Mutations in a minibinder against a Patulibacter DUF2294 domain-containing protein

The site on this DUF2294 domain-containing protein from Patulibacter is mostly β-sheet, with aliphatic side chains bordered by acidic and basic ones. A binder must cover the nonpolar surface without stranding charges at its rim. All structures and binding effects here are computed estimates, not measurements.

Target: MPDRPHVPQQEISNRIAQLYKTRLGRGPTKVSTTIVGDLVVCVLEDTDTPFEETLLGLGAQDLVQEARSRFQLECTPELVAIVERATGRSVRVHVPGYRASLDAATEVFLLQDDALVGGPGVG

Starting binder: MEAVIDVRLPPAVARAIRELLEKGYDLQILPGPEYDPDGDLPEGVPPEVEVYLYPEDEEAQEILRRAAQ

Predicted starting complex, target first:
């Protein structure tokens, strides 16, 4: 019984925010998800933890960048599962992004091309 | 070294990003200067992003720029 329209972008945003809260200890204040063709782009705002803020104040930007990159890559299986469940499409590549100067993170996904139908028509 | 390229993400640019990822380029996609988290952009307008491309490579930058035209 379908009760409401399925909005993959909203489901992705909500679940990614919860994943960050669970795994990082702090969820973003806002997640915006855009789907363009085969690309899913999630922008997460205000994810810096107090520990990361302290390191940034000590000038350890490279350490924070590296740690966050590893954190996001470790989350790949759960992030991919969120996107695949919400879209019904398979994920080929997960591309994490983070810049402390923006206080923003991104989770970008390249989906499989499901439009490979018809093939060459030259029988 | 990395290159930073500002683009919007219409389907042609999304396909170019796919090509670069398949070729093994390491990249990040972050919000660009016109990104509006409050959603003031009209529906259907792709967001502007900054593509951070590593390593710096003129061919890869050309692929993105050509797709963005």
């Amino acid at each position: 019984m379908p009760d409401r329209p399925h909005v993959p972008q909203q489901e992705i945003s909500n679940r990614i925010a919860q994943l960050y809260k669970t795994r990082l200890g702090r969820g973003p204040t806002k997640v915006s998800t855009t789907i363009v063709g085969d690309l899913v782009v999630c922008v997460l705002e205000d994810t810096d933890t107090p520990f990361e803020e302290t390191l940034l104040g000590l000038g350890a930007q490279d350490l924070v960048q590296e740690a966050r990159s590893r954190f996001q890559l470790e989350c790949t299986p759960e992030l991919v599962a969120i996107v695949e469940r919400a879209t019904g499409r398979s994920v080929r590549v997960h591309v994490p992004g983070y810049r402390a100067s923006l206080d923003a993170a991104t989770e970008v996904f390249l989906l499989q091309d499901d439009a490979l139908v018809g093939g060459p028509g030259v029988g | 070294m990395e290159a930073v390229i500002d683009v919007r993400l219409p389907p042609a640019v999304a396909r170019a990003i796919r090509e670069l990822l398949e070729k093994g380029y390491d990249l990040q996609i972050l919000p660009g200067p016109e990104y509006d988290p409050d959603g003031d952009l009209p529906e259907g307008v792709p967001p502007e992003v900054e593509v951070y491309l590593y390593p710096e490579d003129e061919e890869a930058q050309e692929i993105l720029r050509r797709a963005a035209q």

The 69-residue binder lays its first helix across target V36, L39, V95 and L110, and its second strand along target G97–R99 and T106. Mutations always refer to the binder, as do residues not marked as the target's. Each variant is built on the running best and compared with it.

(1) For the P10T+R18K+E34N variant, the predicted strength of binding grows substantially. In the first helix, K18 keeps the arginine's salt bridges to target D38 and D113, its packing on target L110 and its proximity to the like-charged target R92. The loop residues T10 and N34 contribute little or no contact, and L30 loses target Y98. These contacts do not explain the gain. The variant becomes the running best.

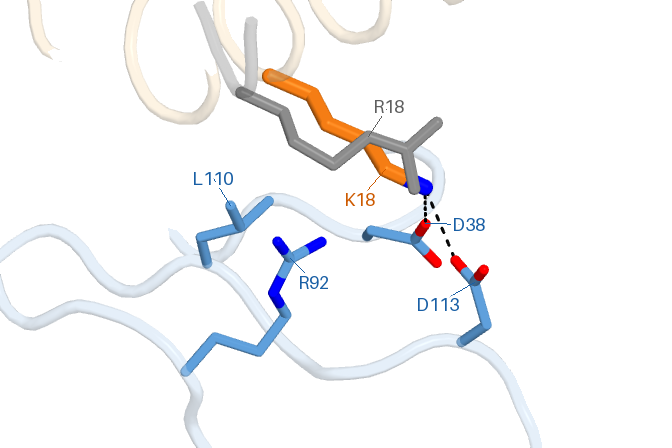
R18K beside target D38, R92, L110 and D113, with the old side chain gray, the new one orange and target residues blue. Dashes in these pictures mark polar contacts in a single prediction; only those that persist from model to model count as bonds in the text.

(2) From what the model says, K18A+Q28N+P37G+D38K likely diminishes binding greatly. A18 has no charge to pair with the target's aspartates. On the second strand, the shorter N28 loses the hydrogen bond to the backbone of target Y98. In the following loop, G37 gives up packing on target K30 and S32, and K38 replaces a salt bridge to target K30 with a like charge. Any of these may contribute, and none is kept.

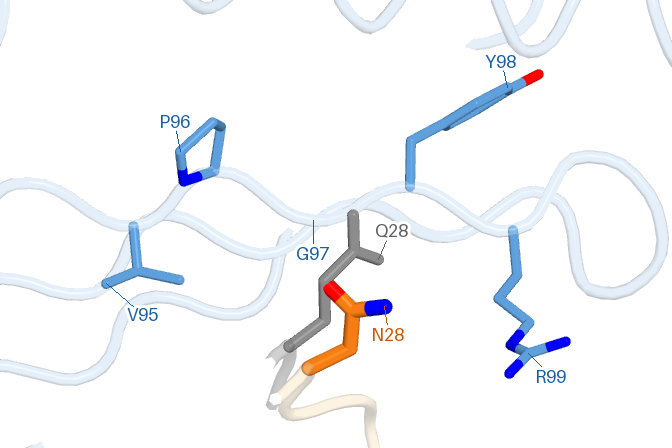
Q28N beside target P96, G97, Y98 and R99.

(3) When introduced into this binder, K18L+K23N+Q28T+E48Y is predicted to impair binding severely, and is discarded. No reliable complex emerges, so the new contacts are unknown. K23 and E48 have no persistent target partners, which points to the removal of the K18 charge or the long Q28 amide.

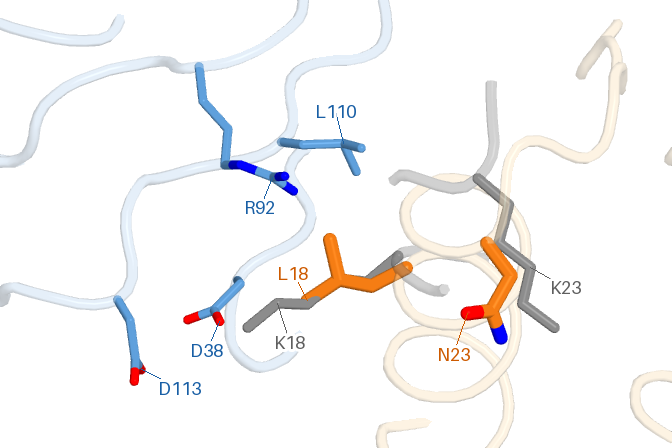
K18L and K23N, with target D38, R92, L110 and D113.

(4) L30D+P37L+Y52D in the binder is expected to lower affinity sharply. L30 packs against target G97, R99 and A104, and Y52, on the third strand, against target R99. Neither aspartate forms a salt bridge with that arginine, suggesting that it is better served here by nonpolar cover. L37 also loses the proline's contacts. The running best stands.

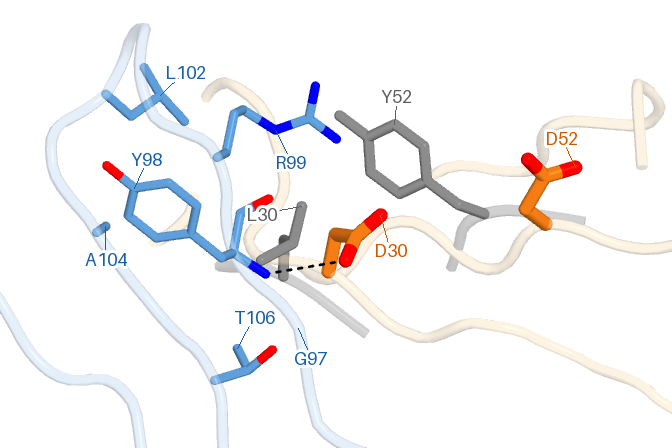
L30D and Y52D, with target G97, R99, A104 and T106.

(5) For the D40A+L41Q+E43P+Y54D variant, the modelled strength of binding grows. None of these loop positions contacts the target consistently, before or after, and Q28 loses its hydrogen bond to the backbone of target Y98. An effect on loop shape is possible, but the contacts offer no explanation. All four mutations are carried forward.

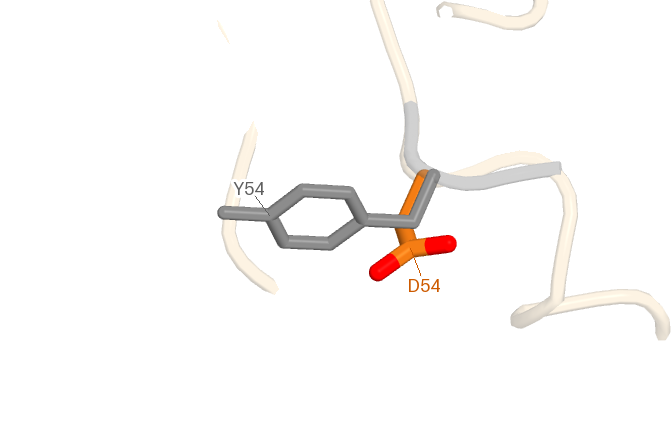
Y54D, with no target residue near enough to be drawn.

(6) From what the model says, Q28Y+I29Y+L30T likely weakens binding greatly, leaving the binder's placement uncertain. In the running best, Q28 now hydrogen-bonds to target R99, I29 makes a backbone hydrogen bond to target T106 and packs on target V108, and L30 covers target G97–R99. Two aromatic rings and a small polar side chain plausibly disturb this close fit. The variant is dropped.

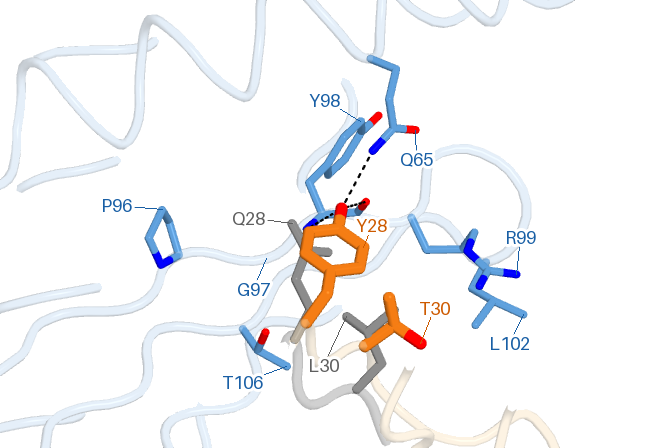
Q28Y and L30T, with target G97, Y98, R99 and T106.

(7) When introduced into this binder, E2Q+L9F+E22S is predicted to impair binding, and is not retained. Salt bridges from E2 to target R99 and from E22 to target R92 both become hydrogen bonds. F9, in the loop before the first helix, extends the leucine's contact with target V41 to target V36 and L39, but A14 loses target L39 and K18 loses target D113. The wider hydrophobic contact apparently fails to offset these losses.

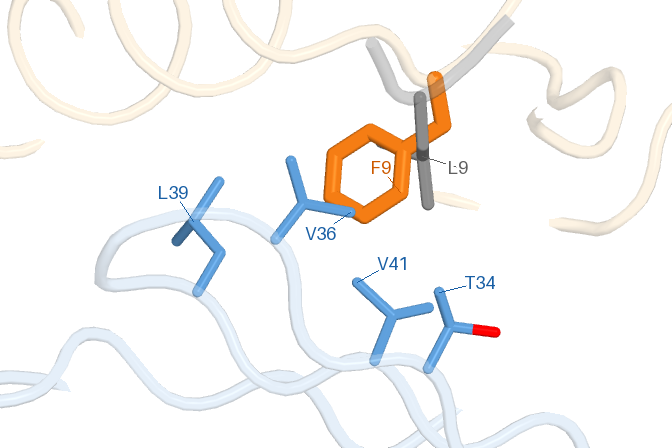
L9F beside target T34, V36, L39 and V41.

(8) A14L+Q28S+L30H+D38E in the binder is expected to lower affinity greatly, with no dependable binding mode. A14 sits against target V36 and L39, where leucine may lack room. Serine shortens the reach of position 28 toward target R99, and histidine makes position 30 more polar, while E38 conserves its charge. Nothing is kept.

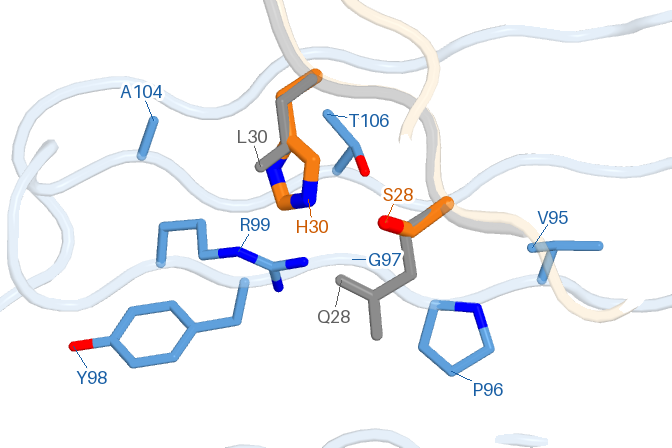
L30H and Q28S near target G97, Y98 and R99, with the variant overlaid on the earlier design's pose.

(9) For the I17V+E22P+D38E+Y52K variant, the predicted strength of binding shrinks sharply, and the complex is poorly defined. Proline removes the E22 salt bridge to target R92 and may distort the helix. Valine trims the side chain resting on target L39, and K52 would bring positive charge toward target R99. The running best is unchanged.

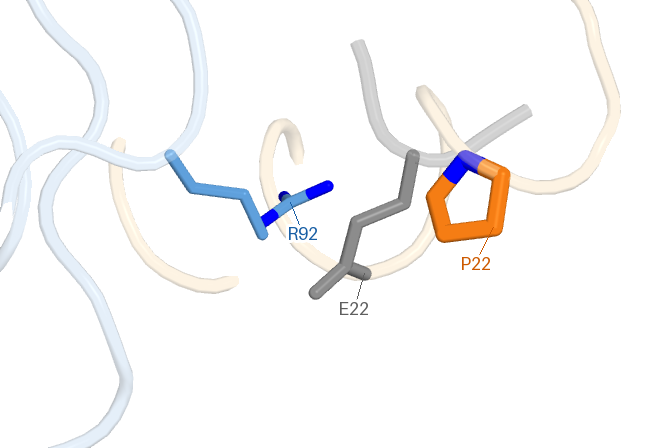
E22P beside target R92.

(10) From what the model says, L9I+L21Q+Y52H likely diminishes binding considerably, and it is set aside. L21, in the first helix, covers target V95 and L110, whereas the polar Q21 only grazes target H94 and V95. H52 scarcely reaches target R99. The binder shifts: position 9 moves from target V41 to L39, and P11 and A14 leave target V36. Leucine at 21 may help hold the helix in place.

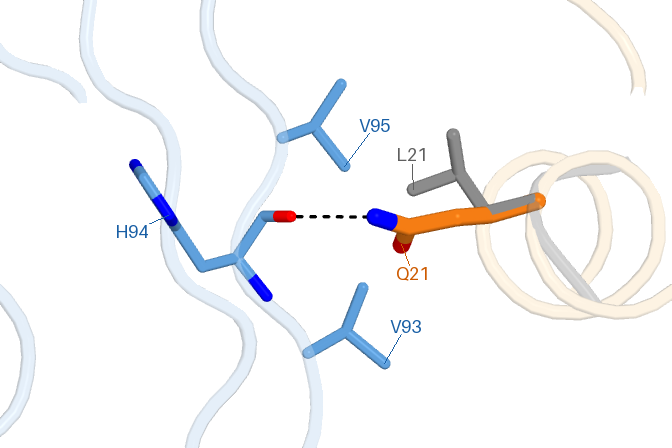
L21Q near target V93, H94 and V95, with the old binder overlaid on the new pose.

(11) When introduced into this binder, K18I+L21K+Y35H+D38L is predicted to impair binding severely. I18 packs on target R92, V93 and L110 but makes no salt bridges. K21 exchanges target L110 for V93 and a hydrogen bond to the backbone of target H94. H35 loses most of the tyrosine's packing on target S32 and V43, and L38 cannot pair with target K30. The binder again slides off target V36, and its new contacts apparently do not compensate. The variant is dropped.

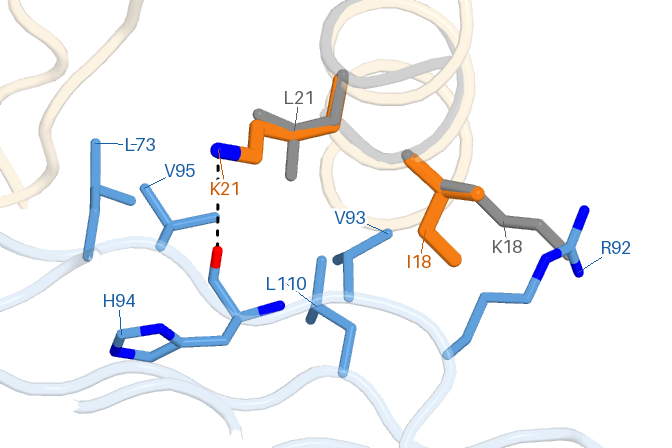
K18I and L21K near target R92, V93, H94, V95 and L110, with the old binder overlaid on the new pose.

(12) K18Q+E22R+D38N in the binder is expected to lower affinity greatly, and is not adopted. Q18 trades its salt bridges for a hydrogen bond to the backbone of target V36. R22 pairs with target D38 but lies close to target R92, formerly the glutamate's partner, and N38 leaves target K30. The original arrangement, with a base at 18 and an acid at 22, seems to match the target's charges better.

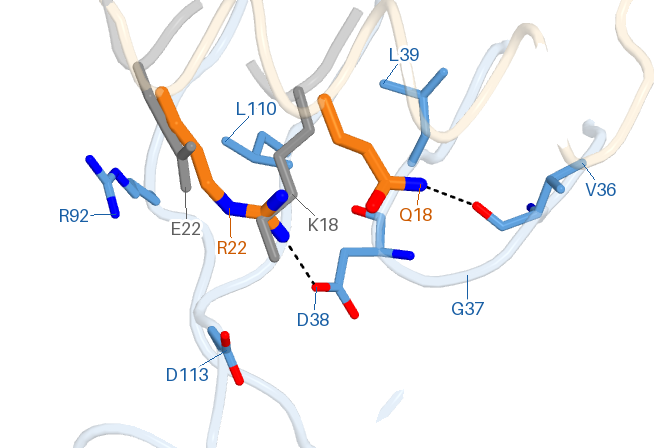
K18Q and E22R, with target V36, D38, R92, L110 and D113.

(13) For the I29V+L30D+Y52F variant, the computed strength of binding shrinks substantially. V29 preserves the contacts with target T106 and V108. D30, however, only brushes target G97–R99, F52 loses most of its contact with target R99, and the Q28 hydrogen bond to that arginine disappears. As in variant 4, aspartate appears a poor substitute for L30, though position 52 changes both times. The running best stays.

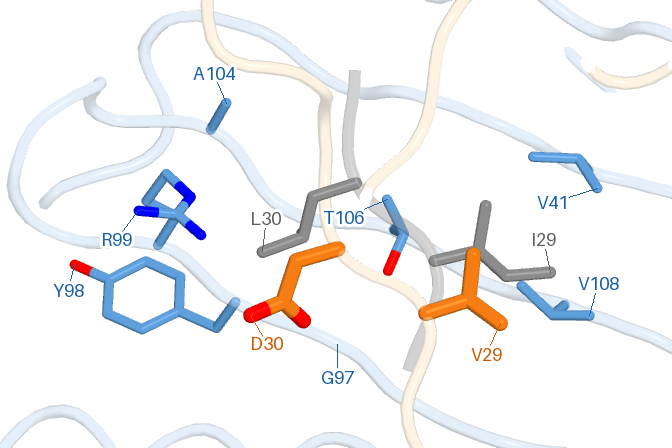
L30D and I29V, with target G97, Y98, R99, T106 and V108.

(14) From what the model says, E2R+V4L+K18L+Q61L likely weakens binding greatly, and no trustworthy arrangement is found. V4 and Q61 have no lasting target contacts. The likelier causes are electrostatic: R2 reverses the charge that pairs with target R99, and L18 cannot pair with the target's aspartates. The mutations are discarded.

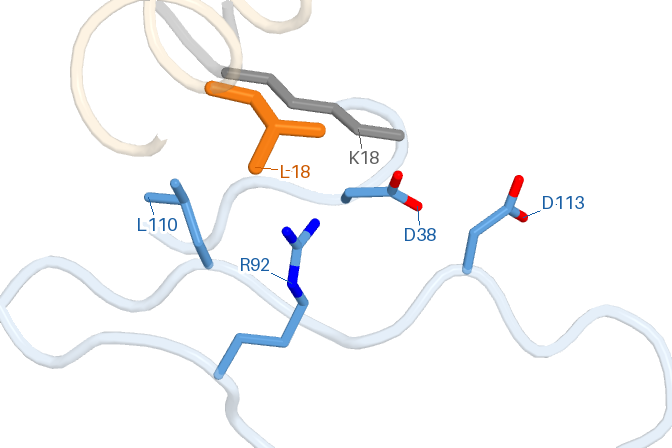
K18L beside target D38, R92, L110 and D113.

(15) When introduced into this binder, L9Y+E22F+L27N is predicted to impair binding severely, leaving the complex unresolved. Tyrosine adds bulk and a hydroxyl where L9 meets target V41, and phenylalanine removes the acid facing target R92. L27 has only marginal contact with target V95, but might support the binder's fold. None is carried forward.

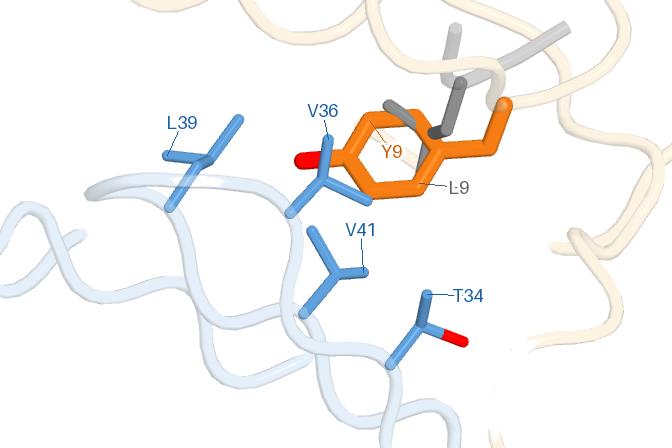
L9Y beside target T34, V36, L39 and V41.

(16) L9F+P11V+K18S+L21D in the binder is expected to lower affinity sharply, again without a credible binding mode. The mutations alter the packing on target V41 and V36, remove the K18 salt bridges, and put a carboxylate where L21 covers target V95 and L110. Burying that charge is probably costly. The running best stands.

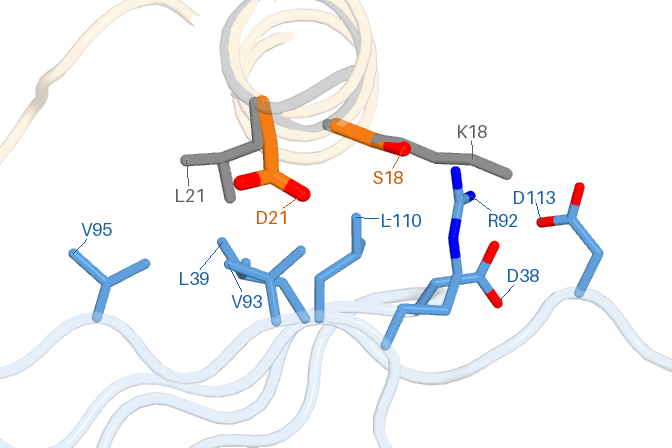
K18S and L21D near target D38, V95, L110 and D113, with the variant overlaid on the earlier design's pose.

(17) For the P37A+G39L+P47Q+E62R variant, the predicted strength of binding grows. A37 packs on target K30, whereas the proline rests on target S32. Q47 gives up target T34, and L39 and R62 make no regular contact. Nearby, Y35 gains a hydrogen bond to target S32, Q41 gains one to the backbone of target V31, and P42 meets target Q9, although D38 loses its salt bridge to target K30. The loop may settle more favorably against the sheet. This variant becomes the running best.

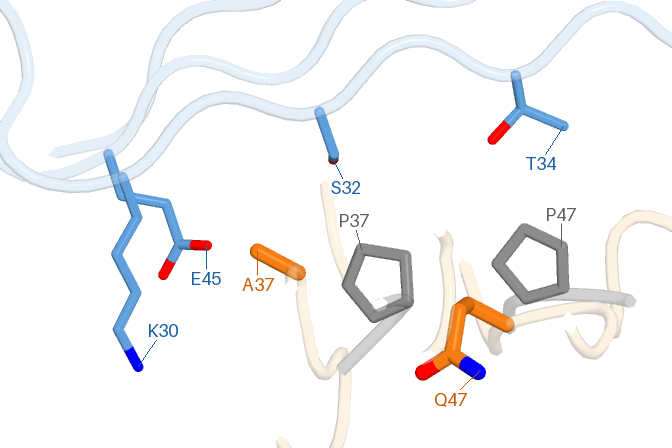
P37A and P47Q, with target K30, S32, T34 and E45.

(18) From what the model says, P11V+L21F+L27F+I29R likely diminishes binding greatly, and the binder's position is uncertain. Arginine brings charge to where I29 packs on target V108, and phenylalanine may crowd the space L21 fills over target V95 and L110. The P11 contact with target V36 is also at stake. The variant is dropped.

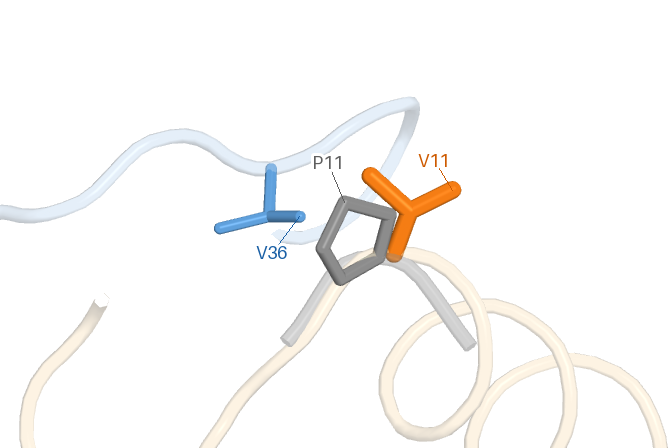
P11V beside target V36, with the variant overlaid on the earlier design's pose.

(19) When introduced into this binder, K18F+E22K+Q28D+Q41L is predicted to impair binding severely, with no reliable complex. F18 cannot pair with the target's aspartates, and K22 would face the like-charged target R92. The side chains that hydrogen-bond to target R99 (Q28) and V31 (Q41) are also replaced. These polar losses plausibly add up, and nothing is retained.

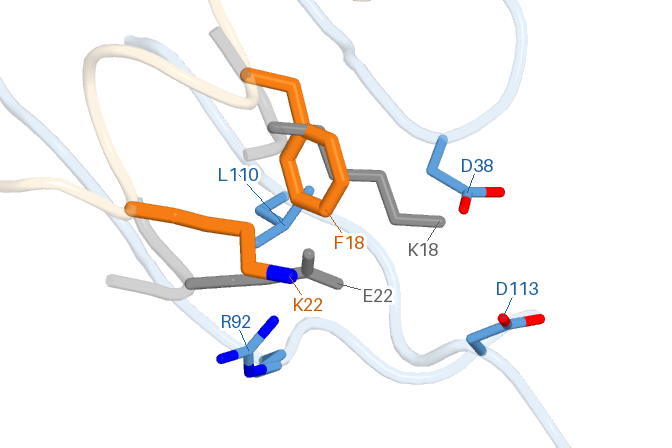
K18F and E22K, with target D38, R92, L110 and D113.

The best design overall is variant 17, which includes the mutations of variants 1 and 5. It is predicted to bind far more strongly than the starting binder, with a confidently modelled interface.

Final binder: MEAVIDVRLTPAVARAIKELLEKGYDLQILPGPNYDADLAQPPGVPQEVEVYLDPEDEEAQRILRRAAQ

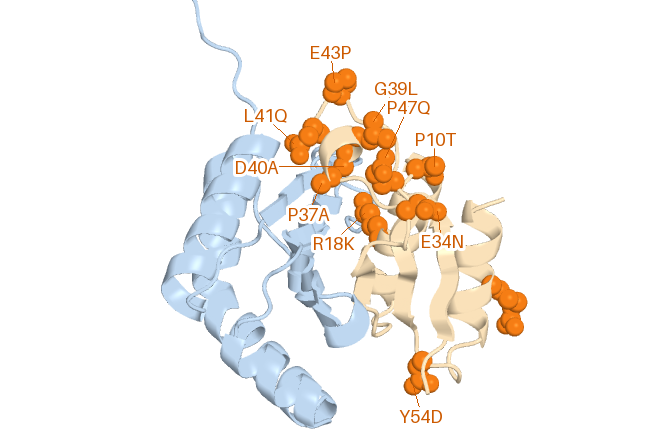
The final complex, with the target pale blue, the binder pale orange and side chains that differ from the start as orange spheres.

No mutation is tested alone, so preferences at individual positions are inferences. The predictions favor compact nonpolar side chains over the target's aliphatic surface: L9, P11, A14 and I17 against target V36, L39 and V41, and L21 against target V95 and L110. At the rim they favor a base at 18 for target D38 and D113, and acids at 22 and 2 for target R92 and R99. Along the second strand, they favor Q28 and L30 against target G97–R99, with Y52 also covering that arginine, and an aliphatic residue at 29, whose backbone bonds to target T106. P31 and Y35 cover target V43.

The predictions disfavor neutralizing position 18, removing or reversing the acids at 2 and 22, shortening Q28, and placing polar or charged side chains at 21 or 30. The loop spanning positions 34 to 47 appears the most accommodating region, since every variant with a predicted gain alters it while preserving the chemistry of the main helix and strand contacts.